A lone tryptophan, set on a strand among acidic loops and helices, marks the binding site on the target, a DUF7716 domain-containing protein from Pseudomonas. The binder is an antibody Fv. All structures and binding effects described here are computed predictions, not measurements.

Target sequence: MKTYSIREVLEDIHVMPDSWFYLPDAPWTLDTRGAFSLDSRDFPPESTDYLPPQVASDGWKETLDTPMIEDVISNANQQLRGGATVEDCFEAFKFYYENDAFKVF

Starting design: VH: QVQLVQSGAEVKKPGSSVKVSCKASGYNFIISYMHWVRQAPGQGLEWIGVINPKDGETAYNQKFKGRATITADKSTSTAYMELSSLRSEDTAVYYCARQRGSRSMLGDGFNVWGQGTLVTVSS VL: QIQLTQSPSSLSASVGDRVTITCSASSSVQFIYWYQQKPGKAPKAWIYKTSNLQSGVPSRFSGSGSGTDYTLTISSLQPEDFATYYCQQAYSDPITFGGGTKVEIK

A model of the two together, with the target as the first chain:
């Protein structure tokens, strides 16, 4: 599966796969690379073929799905009056992953 | 922080209806499906149904289809579950629960639960 | 619909014990979700997609399984772990839960 940096995902979310984003264990940087899974519903219940191979090889874990990442970015921009930097979005992404809630700026 | 705050306990007579509310805060109400689950005293958990708050699409456990109505009000970030033709076996704590994930109606488990609403049906 | 059978329905254990709870599905599911519930409280998300710990869940908890047979394991039971644990599937409509496993102090 193709990999993307967190920067690429946050800057270009509208062209990313519509799926779950997988990352290595924290800590992360904007250069940390991840991958989107395929749709698990397209596979038999016992299959892991929908997963990035790095799940098995490197212990990558599920984080947020694409609509949630879009909403994290949109929320950050609303709070910062359209001026959220990729760094702001990254802090918001990390906060949402840890707390299941929007970061307040 | 994410919160689901439900309406208060209710005592109802058989044959009547109840409408339980669930107000969401701390996240975008329309991005995540909202489920309703009940728990009779001393019993396990039973799924009632789900709503997509974005467009109002619903699905119900067949056991409750025809008696349960799940709705959402985007302007107040509030979901509702109404259960009609109440019987004594409908006595339970009713929970709203936000699903994990936003891509499918059945979701990937429930990551946030309301505090629960006790509905007592007695004659 | 898919029935989930939890075993045991209750157990007594001492602090420090290793505890294993099983969840058996009537047909293959893709994932099992686990919840912890204390008396008078709402359930809490505990494990999602079989083996992933919810944020804040202690590392002494683990989940495993595939197909029809799933487990939740507590490697060294602590006083705060006394609760009822429920499994859930969301592979097939309707969503169903196991009957629960009550973990009590010995």
């Amino acid at each position: 599966m193709k990999t993307y940096s967190i920067r690429e995902v946050l800057e270009d979310i509208h062209v990313m796969p519509d799926s779950w984003f997988y990352l290595p264990d924290a800590p992360w940087t904007l250069d940390t690379r991840g991958a989107f899974s395929l749709d698990s519903r397209d596979f038999p219940p016992e299959s892991t073929d929908y997963l990035p191979p790095q799940v098995a090889s490197d212990g990558w874990k599920e984080t947020l799905d694409t609509p949630m990442i879009e909403d994290v970015i949109s929320n950050a921009n609303q709070q910062l009056r359209g001026g959220a930097t990729v760094e702001d979005c990254f802090e918001a992404f990390k906060f949402y992953y840890e707390n299941d809630a929007f970061k307040v700026f | 922080q994410v919160q689901l705050v439900q309406s208060g306990a209710e005592v109802k007579k058989p044959g009547s209806s109840v409408k339980v509310s669930c107000k969401a805060s701390g996240y975008n109400f329309i991005i995540s499906y909202m489920h309703w689950v009940r728990q009779a005293p001393g019993q396990g958990l039973e799924w009632i149904g789900v709503i997509n708050p974005k467009d109002g699409e619903t699905a119900y456990n067949q056991k409750f289809k025809g008696r349960a109505t799940i709705t959402a009000d985007k302007s107040t970030s509030t979901a509702y579950m109404e259960l009609s033709s109440l019987r004594s076996e409908d006595t339970a704590v009713y929970y709203c629960a936000r699903q994990r994930g936003s891509r499918s109606m059945l979701g990937d488990g429930f990551n946030v639960w309301g505090q629960g609403t006790l509905v007592t049906v007695s004659s | 619909q898919i029935q989930l059978t939890q075993s045991p329905s209750s157990l007594s254990a001492s602090v420090g014990d290793r505890v294993t709870i099983t969840c058996s599905a009537s047909s293959s599911v893709q994932f099992i979700y686990w919840y912890q519930q204390k008396p008078g409280k709402a359930p809490k998300a505990w494990i999602y997609k079989t083996s992933n710990l919810q944020s804040g869940v202690p590392s002494r908890f683990s989940g495993s399984g595939s197909g029809t047979d799933y487990t939740l394991t507590i490697s060294s039971l602590q006083p705060e772990d006394f609760a009822t644990y429920y499994c859930q599937q969301a592979y097939s409509d309707p969503i169903t839960f196991g009957g629960g496993t009550k973990v009590e102090i010995k």

Numbering is sequential along each chain, not by an antibody scheme. Binder residues carry a VH or VL prefix, and unprefixed residues belong to the target. Each variant is made from and compared with the reference, the best design so far.

## Variant 1

With VL Q30F/Y91D, predicted binding is much weaker. In the reference, VL Q30 in CDR-L1 hydrogen-bonds to S40, and both it and VL Y91 in CDR-L3 rest against P45. Phenylalanine cannot make those bonds, and aspartate brings negative charge toward an acidic loop. Either could be costly, but the variant cannot be placed reliably on the target.

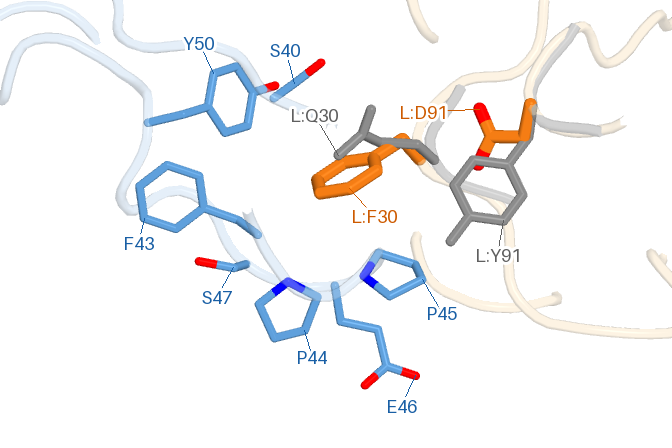
VL Q30F/Y91D near S40, P45 and Y50, with old side chains in gray, new ones in orange and target residues in blue. Throughout, dashed lines are the polar contacts of just the one model drawn; the text counts only contacts that most of the models share.

## Variant 2

VH I31H leaves predicted binding essentially unchanged and is not retained. The CDR-H1 isoleucine lies against P67, M68 and D71, whereas histidine contacts only D71 and hydrogen-bonds to it. This bond, with new CDR-H3 contacts to W20 and D39, may offset the lost nonpolar packing.

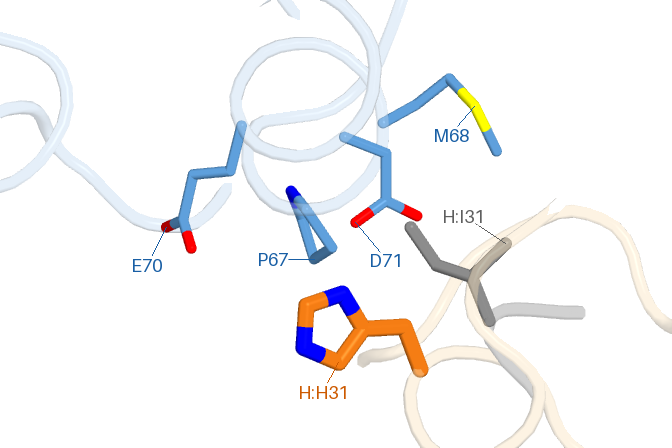
VH I31H beside P67, M68 and D71.

## Variant 3

The combination of VH Q99A/R100K and VL Y91D is predicted to bind far more weakly. In the reference CDR-H3, VH Q99 has no stable target contact, but VH R100 lies against W20 and forms a salt bridge with E62. Disturbing these contacts, or that of VL Y91 with P45, could explain why no dependable bound structure emerges.

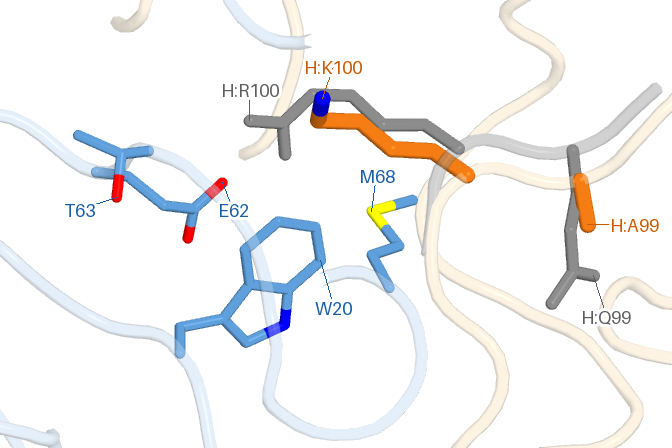
VH Q99A/R100K near W20 and E62.

## Variant 4

VL Y91W is predicted to bind more tightly and becomes the reference. Tryptophan keeps the tyrosine's contact with P45 and also reaches R41, to which its backbone hydrogen-bonds. VL S28 gains a hydrogen bond to E46. The larger ring probably covers this part of the site more fully.

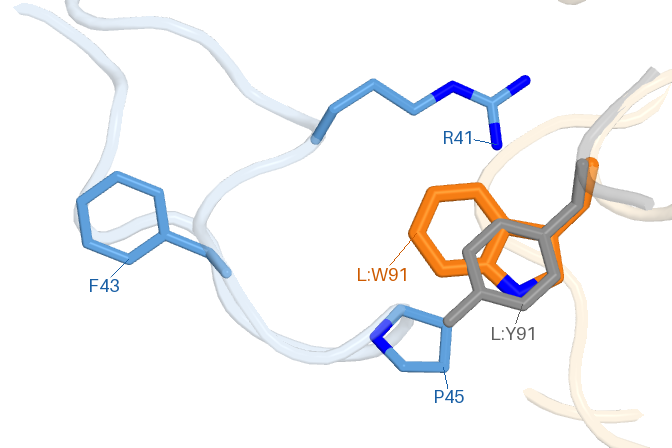
VL Y91W with R41, F43 and P45.

## Variant 5

For VH Y27F/S102R with VL K49R, predicted binding is much weaker. In the reference, VH Y27 only grazes Y96 and F102, VH S102 hydrogen-bonds to D65 beside P67, and VL K49 in CDR-L2 pairs with E62. Arginine may be too large for the serine's place, although the variant's placement is too uncertain to identify a cause.

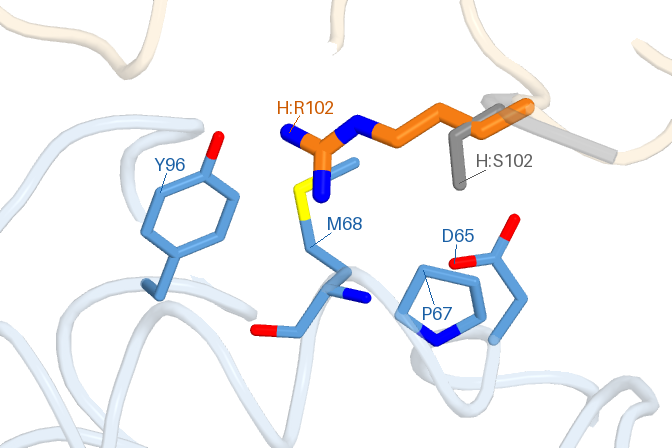
VH S102R near D65 and P67, with the variant superimposed on the earlier design's pose.

## Variant 6

VH N28Y weakens predicted binding. The CDR-H1 asparagine hydrogen-bonds to D71 and touches both D71 and F102, while tyrosine retains only the F102 contact. A short polar side chain appears better matched to this helical aspartate.

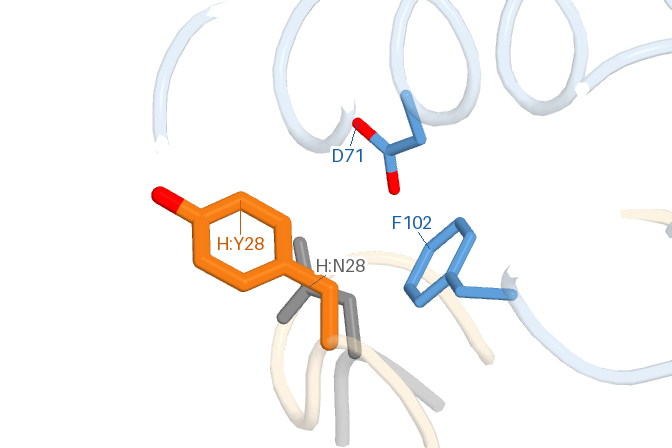
VH N28Y beside D71 and F102.

## Variant 7

VH I31W is predicted to bind more weakly. Like histidine, tryptophan gives up P67 and M68 for a hydrogen bond to D71, and here VH Y27 also settles against F102. The contacts do not explain why it fares worse than histidine, though its bulk may matter.

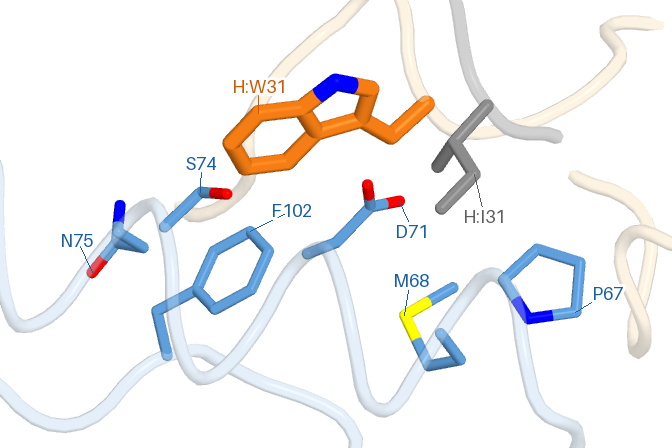
VH I31W near P67, M68, D71 and F102.

## Variant 8

With VL Q30R/Q54H, predicted binding is stronger, and both substitutions are carried forward. Where glutamine hydrogen-bonds only to S40, VL R30 bonds to the backbone of S40, F43, P44 and S47 and adds packing against Y50. In CDR-L2, VL H54 loses the glutamine's bond to D100. Arginine, well suited to binding backbone carbonyls, is the likelier source of the gain, but neither substitution is tested alone.

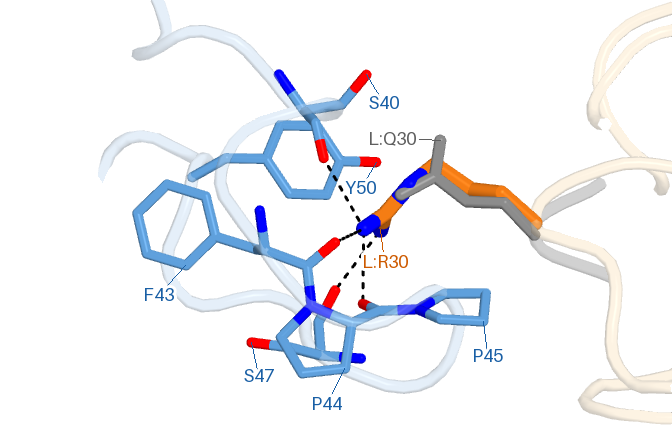
VL Q30R with S40, F43, P44, S47 and Y50.

## Variant 9

VH R98A makes predicted binding far weaker. Alanine removes a hydrogen bond to Y96 at the base of CDR-H3, and the Fv shifts on the target. VH R100 leaves W20 and E62 for Y96, and VH R103 loses its bond to the D18 backbone. VH R98 thus seems to position the whole loop.

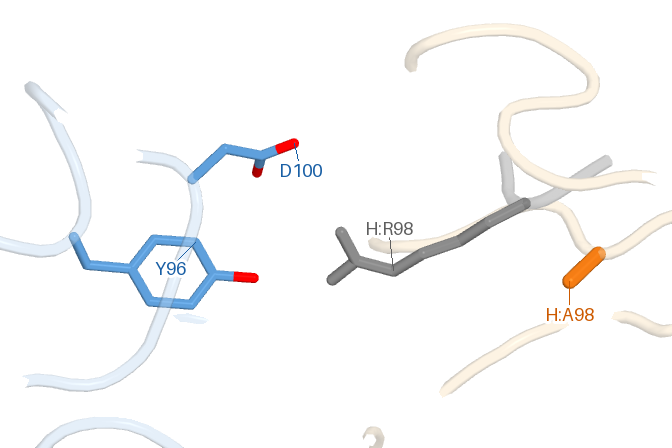
VH R98A near Y96 and D100.

## Variant 10

VH N28R/L106N/G107L is predicted to bind more weakly. VH R28 replaces the hydrogen bond to D71 with a salt bridge. In CDR-H3, VH N106 trades a backbone bond to R41 for packing there and a bond to D39, while VH L107, like the glycine, hardly meets R41. VH R103 loses its D18 salt bridge and D65 packing, so disturbance of the loop may outweigh the new contacts.

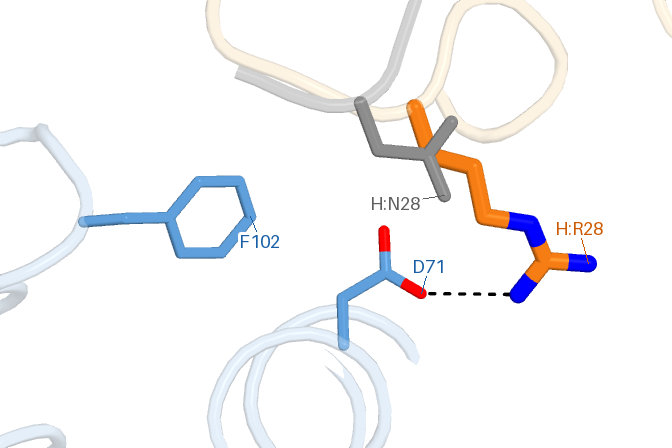
VH N28R beside D71 and F102.

## Variant 11

With VH R98Y/S102T/N111R, predicted binding is much weaker. VH Y98 bonds to D100 instead of Y96, and VH T102 keeps only the backbone bond to D65. VH R111 and VH R100 both form salt bridges with D100, the latter abandoning W20 and E62. Contacts with D100 apparently compensate poorly for those lost.

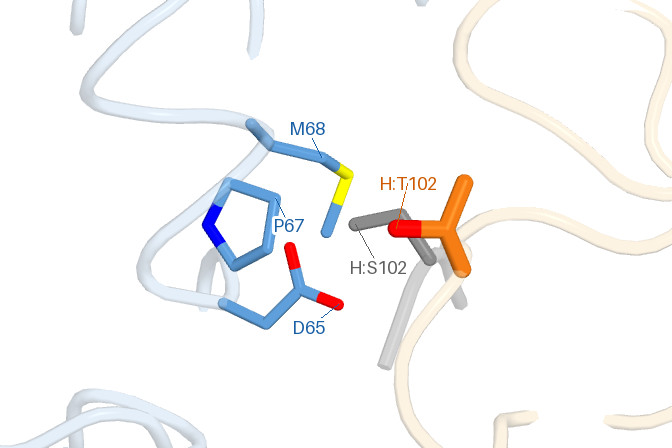
VH S102T near D65, P67 and M68.

## Variant 12

VL R30T/F31L is predicted to bind far more weakly. Threonine reaches only P45, giving up the arginine's network of backbone bonds, which plausibly accounts for much of the loss. VL L31, like the phenylalanine, merely brushes Y50. Other contacts also disappear, including the salt bridge from VH R103 to D18.

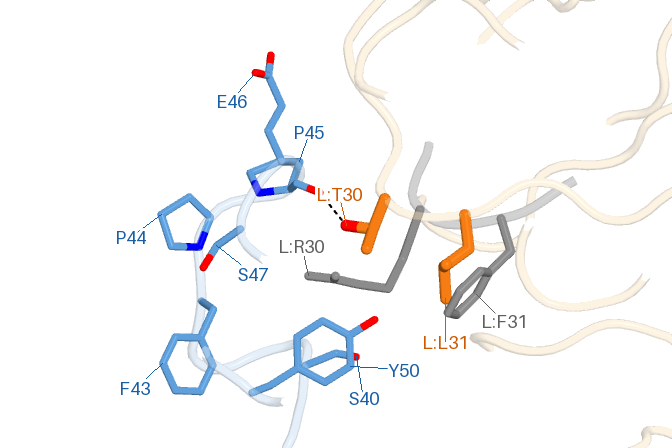
VL R30T/F31L with S40, P45 and Y50.

## Variant 13

VH I31H/R103L with VL W91Y gives stronger predicted binding and becomes the reference. VH L103 gives up the arginine's salt bridges to D18 and D39 but extends its packing from S19, D65 and P67 to D18 and W20. VH H31 hydrogen-bonds to D71, and the restored VL Y91 loses R41. VH G26, VH R98 and VL S55 gain bonds to the target backbone, while VL R30 releases S47 and Y50. Since VH I31H alone is neutral and VL W91 is favored earlier, leucine's nonpolar fit may drive the gain, although no variant isolates it.

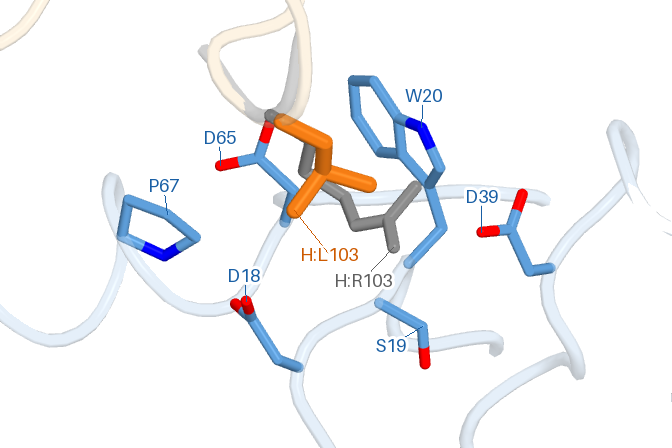
VH R103L among D18, S19, W20, D65 and P67.

## Variant 14

For VH R100K with VL S55G, predicted binding is far weaker. Lysine pairs with D100 instead of engaging W20 and E62, and glycine removes a CDR-L2 bond to the E98 backbone. Positive charge alone may not replace arginine's flat guanidinium group against the tryptophan, though either substitution could contribute.

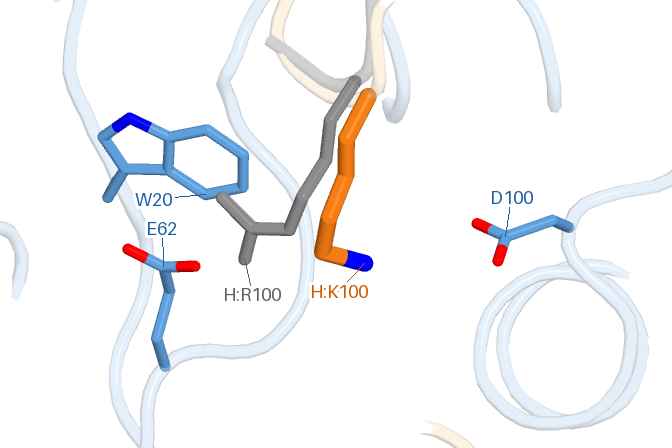
VH R100K with W20, E62 and D100.

## Variant 15

VH S102K/VL Y91F is predicted to bind much more weakly. Lysine keeps the backbone bond to D65 and touches P67 but loses the serine's side-chain bond, while phenylalanine preserves the P45 contact. VL R30 regains S47 and Y50, yet VH V2, VH G26 and VH R98 lose contacts along D100 to F102. The longer side chain may displace VH.

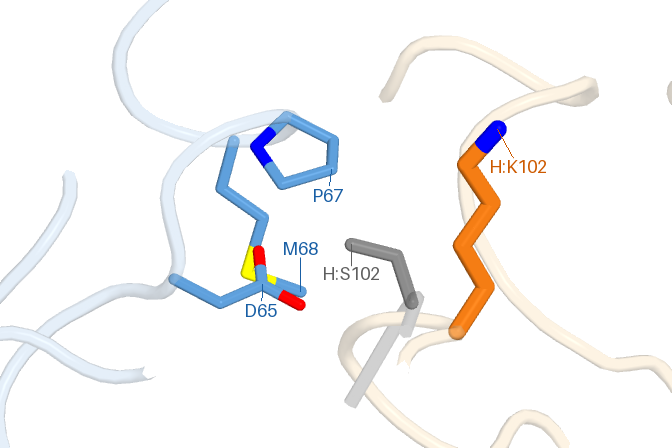
VH S102K near D65, P67 and M68.

## Final design and site preferences

The best design is variant 13, which differs from the start by VH I31H/R103L and VL Q30R/Q54H. It is predicted to bind much more tightly than the starting design, with a confidently modelled interface.

Final sequence: VH: QVQLVQSGAEVKKPGSSVKVSCKASGYNFIHSYMHWVRQAPGQGLEWIGVINPKDGETAYNQKFKGRATITADKSTSTAYMELSSLRSEDTAVYYCARQRGSLSMLGDGFNVWGQGTLVTVSS VL: QIQLTQSPSSLSASVGDRVTITCSASSSVRFIYWYQQKPGKAPKAWIYKTSNLHSGVPSRFSGSGSGTDYTLTISSLQPEDFATYYCQQAYSDPITFGGGTKVEIK

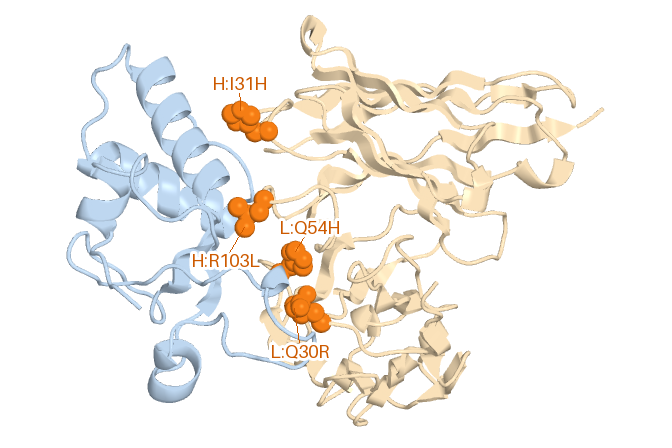
The final complex, with the target in pale blue, the binder in pale orange and side chains that differ from the start as orange spheres.

The predictions favor a CDR-H3 with arginine at VH 98 for Y96, arginine at VH 100 for W20 and E62, a small serine at VH 102 for D65, and probably a nonpolar leucine at VH 103. Around this core, they favor asparagine at VH 28 for D71 and a long hydrogen-bond donor, arginine, at VL 30 for the backbone around S40 and F43. VL K49 supplies a further salt bridge to E62. VH 31 accepts isoleucine or histidine, and VL 91 suits an aromatic ring against P45, with tryptophan ahead of tyrosine when compared alone.

The predictions disfavor bulky aromatics at VH 28 and VH 31 and removal of VH R98. Replacing VH R100 or VH S102, or placing aspartate at VL 91, also accompanies much weaker predicted binding, though only combinations test these changes. Although the site is acidic, added positive charge is no general remedy, and new salt bridges appear to be a poor trade when CDR-H3 leaves W20 and E62.